# Mutating a helical minibinder against a cold-shock domain

The starting design was a minibinder of three helices, laid across the β-sheet and loops of a cold-shock domain (CSD) protein.

Target sequence: MATVKGTVKWFNSRKGFGFINSEEGTDIFVHYTALSGRDDEYKTLNENDKVEFEIVEGQKGPQASNVVVTEKAPPNPYNSGGKRDFRF

Starting binder: SSELKKLFKEMLEKAAEIFQELIKKLAKEGGMTKESQEKVMEELEKRLKENGYDYDEIMEKLEKES

Every structure and outcome here came from computational prediction, and no binding was measured experimentally.

The binder's first helix ran over target Phe19, Phe29 and His31 and reached Lys60. Its second covered target Trp10 and Phe17, while its third met Lys15, His31 and Tyr32. Each trial mutated the best design so far, called the template.

## Trial 1: K9P and E45L

Relative to the starting design, K9P with E45L was predicted to bind better. Binder Glu45, in the second helix, had formed a salt bridge with target Lys15. Leucine gave that up but still lay against the lysine and also reached target Phe17, plausibly extending the hydrophobic core of the interface. Position 9 made no stable target contact as lysine or proline. Neither mutation was tested alone, and both entered the template.

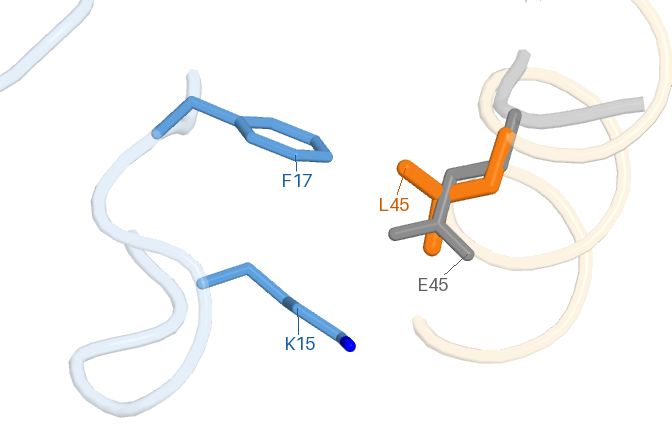
E45L beside target Lys15 and Phe17, with the old side chain gray, the new one orange and target residues blue. Throughout, dashed lines are the polar contacts of just the one model drawn; only those that persist from model to model count as bonds in the text.

## Trial 2: Y55L and M59Q

When Y55L and M59Q went into the third helix, predicted affinity fell sharply. Binder Tyr55 had rested against target Lys15, Phe17 and His31, hydrogen-bonding to the Lys15 backbone and to His31, while Met59 covered target His31 and Tyr32. The variant could not be placed reliably, so its contacts were unknown. Leucine cannot make those hydrogen bonds and glutamine is more polar than methionine, so either could have contributed. The template stayed.

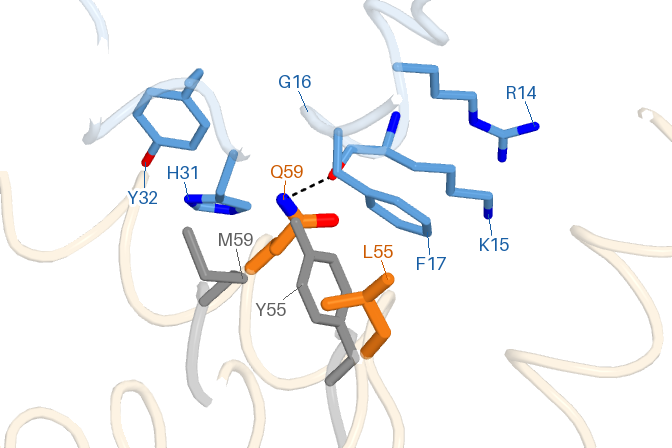
Y55L and M59Q with target Lys15, Phe17, His31 and Tyr32.

## Trial 3: L44N

L44N was computed to bind far more loosely than the template. Binder Leu44, in the second helix, had sat against target Phe17, whereas asparagine made no lasting contact. A polar amide is a poor partner for that ring and may also have disturbed the binder's own packing. Leucine was kept.

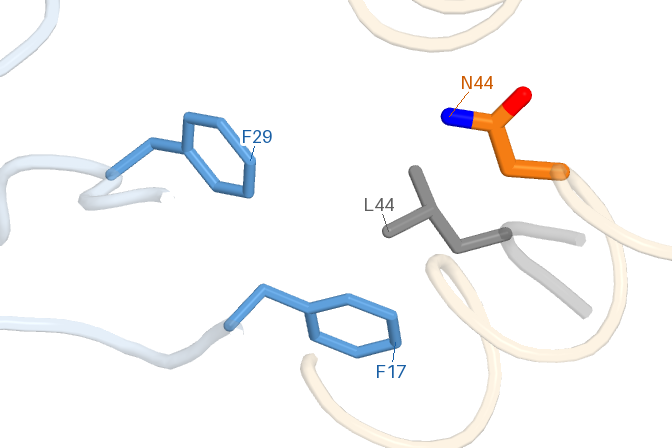
L44N near target Phe17 and Phe29.

## Trial 4: L62Y

The prediction for L62Y was a gain in binding. Binder Leu62, late in the third helix, had made no consistent target contact. Tyrosine reached target Thr33, and neighbouring binder Glu63 acquired a hydrogen bond to target Tyr32. The larger ring apparently extended the interface onto this short target helix, and it joined the template.

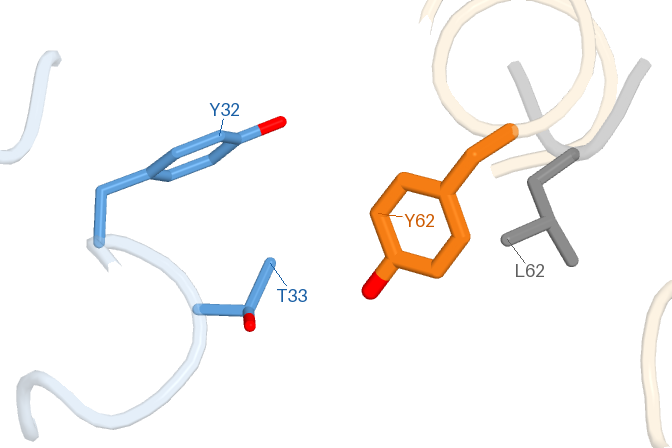
L62Y beside target Tyr32 and Thr33.

## Trial 5: E13Q and Y55W

The variant carrying E13Q and Y55W lost predicted affinity. Binder position 13, in the first helix, only grazed the region around target Lys60 either way. Trp55 kept the hydrogen bond to the target Lys15 backbone and the packing on Phe17 and His31, but lost the bond to His31 and the packing on Lys15 and Phe86. A poorer fit of the indole seemed the likelier cause, though it was not isolated. Both mutations were dropped.

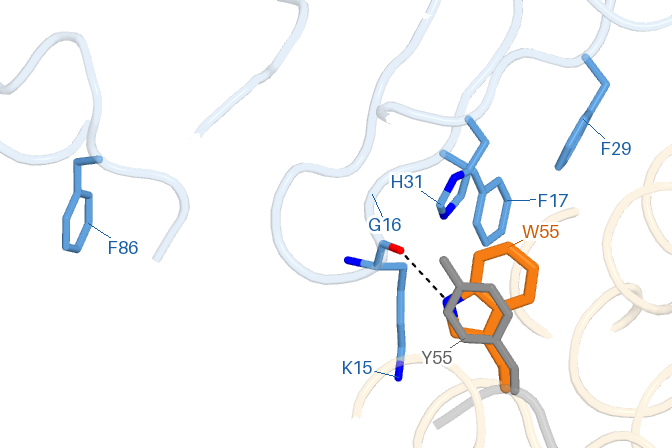
Y55W among target Lys15, Phe17, His31 and Phe86.

## Trial 6: Y62N

Compared with the template, Y62N was expected to bind worse. The short asparagine lost the contact that binder Tyr62 had made with target Thr33, supporting the idea that this position needed reach. Tyrosine remained.

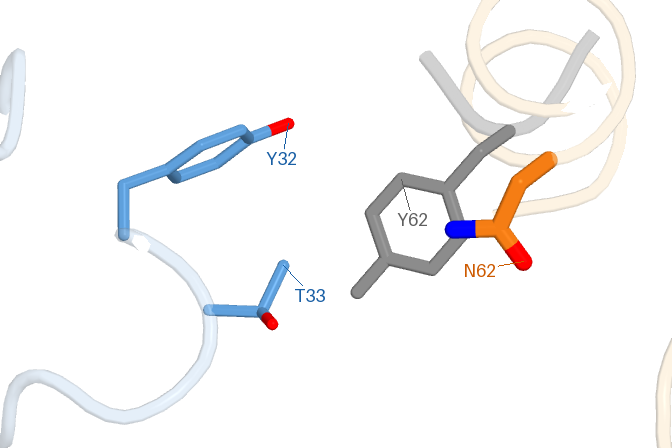
Y62N near target Tyr32 and Thr33.

## Trial 7: F8L and Y62F

With F8L and Y62F in the binder, predicted affinity roughly held. Binder Phe8, in the first helix, had contacted target His31 and Thr33, while leucine merely brushed Thr33. Phe62 met Thr33 as tyrosine had, suggesting that the ring mattered more than its hydroxyl. The template was unchanged.

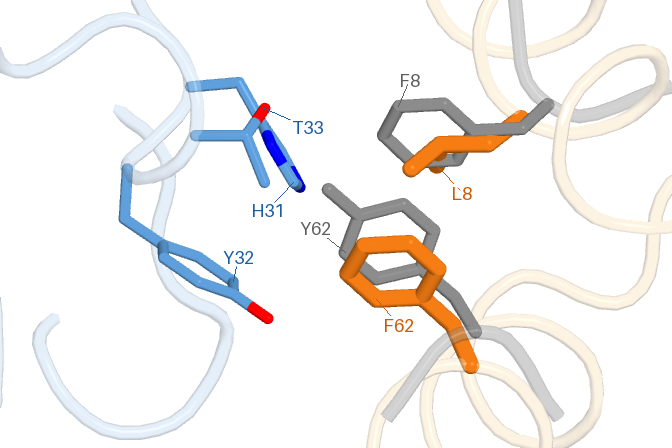
F8L and Y62F with target His31, Tyr32 and Thr33.

## Trial 8: E13D and A16M

E13D with A16M came out looser than the template in the prediction. Binder Asp13 packed against target Lys60 and hydrogen-bonded to Gln63, where glutamate had made only glancing contact. Binder Met16 touched target Phe29 and Gln63, as alanine had, while neighbouring Glu17 lost target Lys60. Methionine may have crowded a close approach of the first helix, but the contacts did not settle the cause. Neither mutation was kept.

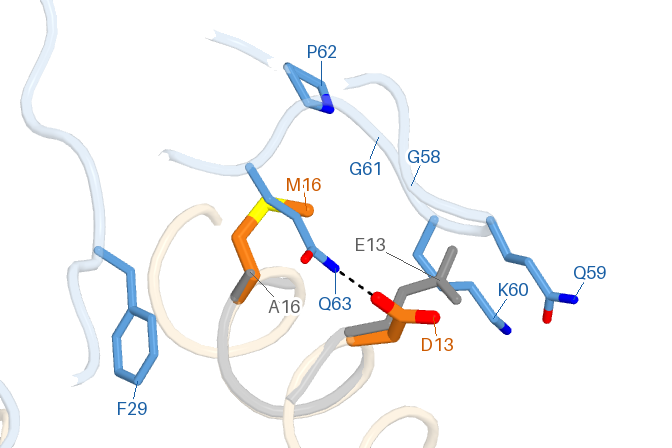
E13D and A16M with target Phe29, Lys60 and Gln63.

## Trial 9: Y55F and E60T

The computed outcome for Y55F with E60T was a large loss. Binder Phe55 still lay against target Lys15, Phe17 and His31, but both hydrogen bonds were gone, along with the Phe86 contact. Binder position 60 had no steady target partner before or after. This pointed to the tyrosine hydroxyl, although threonine could also have weakened the third helix. The template stood.

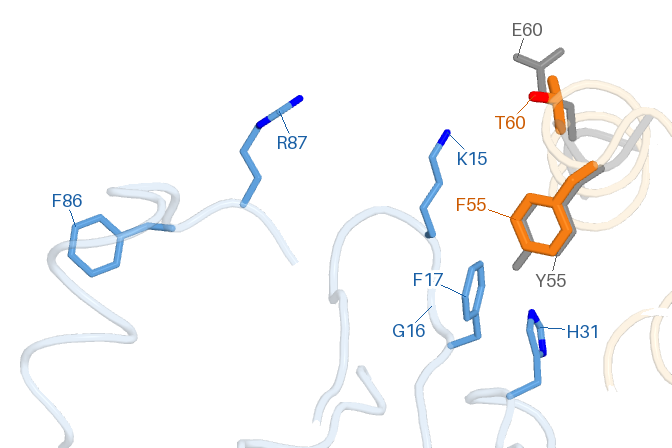
Y55F and E60T with target Lys15, Phe17, His31 and Phe86.

## Trial 10: Q37K

The Q37K variant kept about the same predicted affinity. Lysine, in the binder's second helix, lay on target Trp10 as glutamine had and formed a salt bridge with target Glu47. Binder Lys34 lost its own bridge to Glu47, so one ion pair seemed simply to replace another. Gln37 stayed.

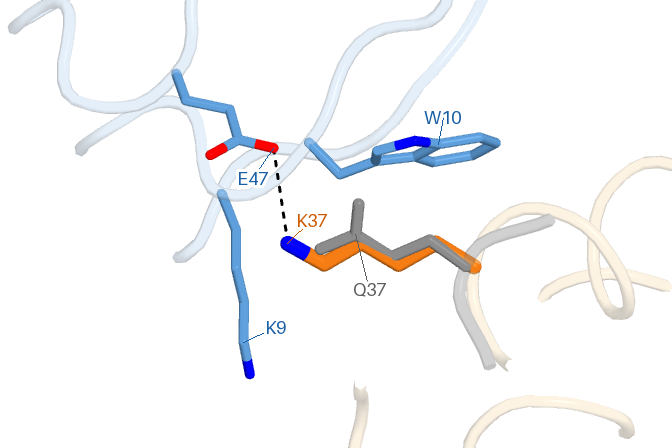
Q37K beside target Trp10 and Glu47.

## Trial 11: F8M and E17A

Against the template, F8M with E17A was predicted to bind about equally well. Binder Met8 retained target Thr33 but not His31, and Ala17 still touched target Lys60. Neither the ring at position 8 nor the charge at 17 appeared essential, and the template was retained.

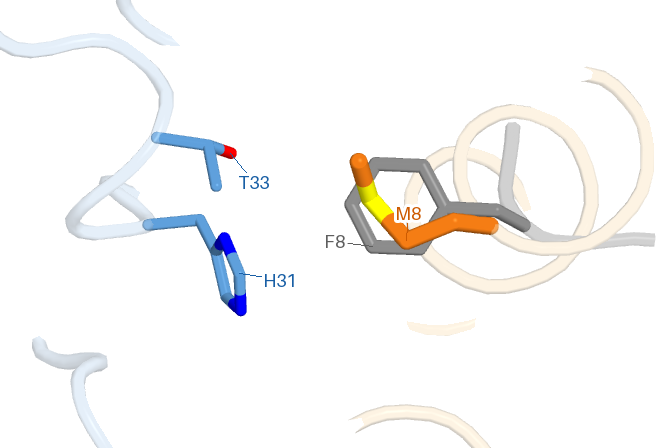
F8M near target His31 and Thr33.

## Trial 12: F19M

When F19M was introduced, predicted affinity rose. The binder's Phe19, in the first helix, had contacted target Phe19, Asp27 and Phe29. Methionine kept Phe29 and reached target Trp10 and Phe17 instead. Binder Ile23 gained contact with target Phe19 and binder Val40 with Trp10, although binder Gln20 lost its hydrogen bond to the target Asp27 backbone. The flexible side chain probably fitted among the aromatic rings better than a rigid ring could. This became the template.

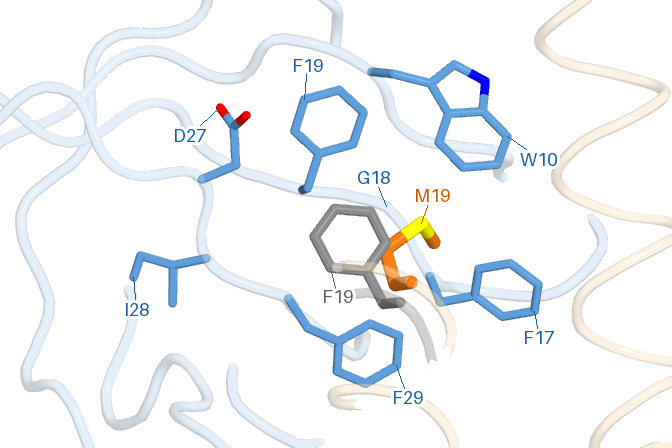
F19M among target Trp10, Phe17, Phe19 and Phe29.

## Trial 13: A27E and E50R

A27E with E50R was practically indistinguishable from the template in predicted binding. Binder Ala27 had lacked a stable target contact, and glutamate brought a like charge near target Asp27 without an evident net penalty. Binder position 50 made no regular contact with either side chain. Neither mutation was carried forward.

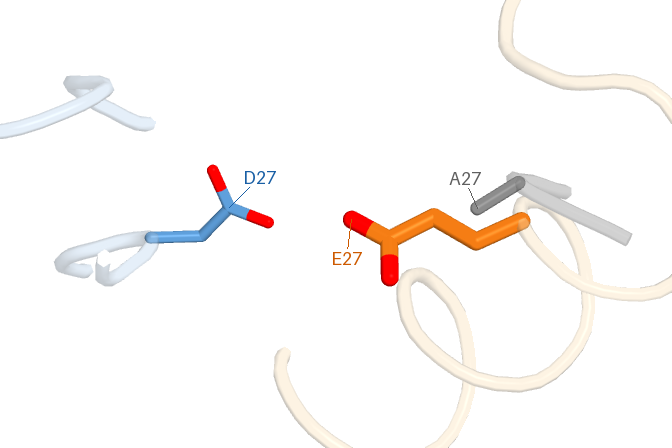
A27E near target Asp27.

## Trial 14: I23N

For I23N, the prediction was a loss of affinity. Like the isoleucine in the binder's first helix, asparagine touched target Phe19 and Asp27, and it added a hydrogen bond to Asp27. However, binder Met32 shifted from target Phe19 to Trp10, and the bonds from binder Lys34 to Glu47 and Gln37 to Trp10 disappeared. The new hydrogen bond apparently did not repay the loss of nonpolar cover and this rearrangement. Ile23 stayed.

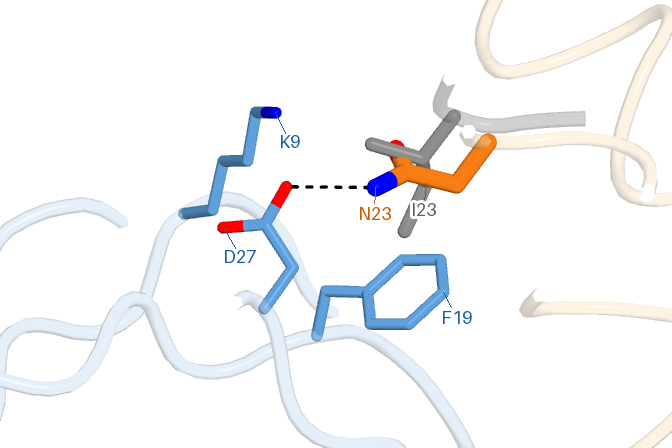
I23N beside target Phe19 and Asp27.

## Trial 15: E13D and I23N

The variant combining E13D and I23N lost predicted affinity. Binder Asp13 kept glutamate's contact with target Lys60 and added a hydrogen bond to Gln63. Asn23 brought much the same rearrangement as before, and binder Met19 also lost target Phe17. I23N alone could account for the decline, which the extra bond did not rescue. Both were set aside.

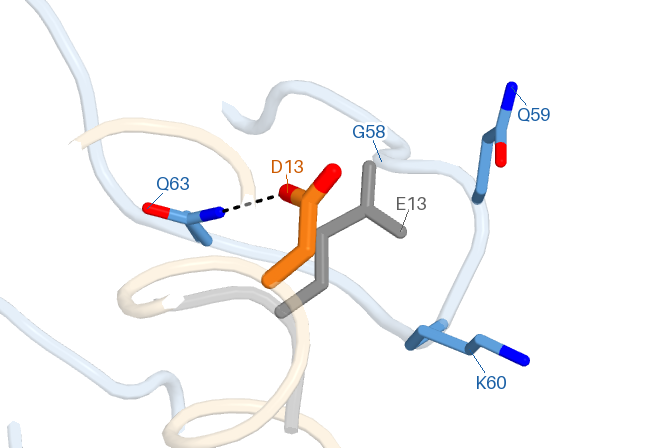
E13D with target Lys60 and Gln63.

## Trial 16: A15K and E63V

Relative to the template, A15K with E63V was expected to bind far worse. Binder Ala15 had sat against target Phe29, and Glu63 had hydrogen-bonded to target Tyr32. No trustworthy bound structure emerged. A long, charged lysine may not have fitted against Phe29, and valine could not make the hydrogen bond, but their effects were not separated. Neither was adopted.

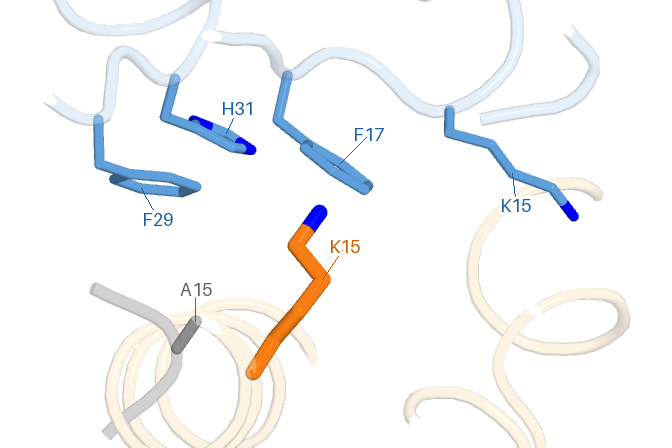
A15K with target Lys15, Phe17, Phe29 and His31.

## What the target wants from a binder

The best design, from trial 12, carried K9P, F19M, E45L and L62Y. It had a confidently modelled interface and was predicted to bind far better than the starting design.

Final binder: SSELKKLFPEMLEKAAEIMQELIKKLAKEGGMTKESQEKVMEELLKRLKENGYDYDEIMEKYEKES

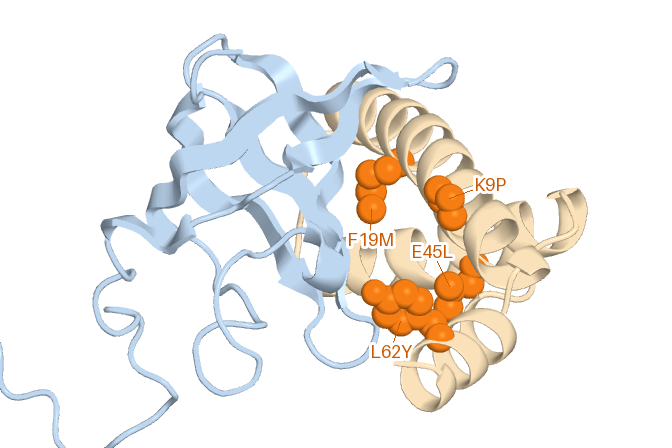
The final complex, with the target pale blue, the binder pale orange and the mutated side chains as orange spheres.

The predictions favored nonpolar cover over target Trp10, Phe17, Phe19 and Phe29: flexible methionine at binder position 19, isoleucine at 23, leucine at 44 and probably at 45. They favored an aromatic ring at 62, reaching target Thr33. On the evidence of paired mutations, they also preferred tyrosine at 55, bonded to target His31 and the Lys15 backbone, and small residues at 15 and 16 against Phe29.

Binder positions 8, 17, 27, 37 and 50 appeared tolerant of the changes tried. The predictions argued against asparagine at 23, 44 or 62, against replacing Tyr55, and against trading hydrophobic packing for an extra hydrogen bond.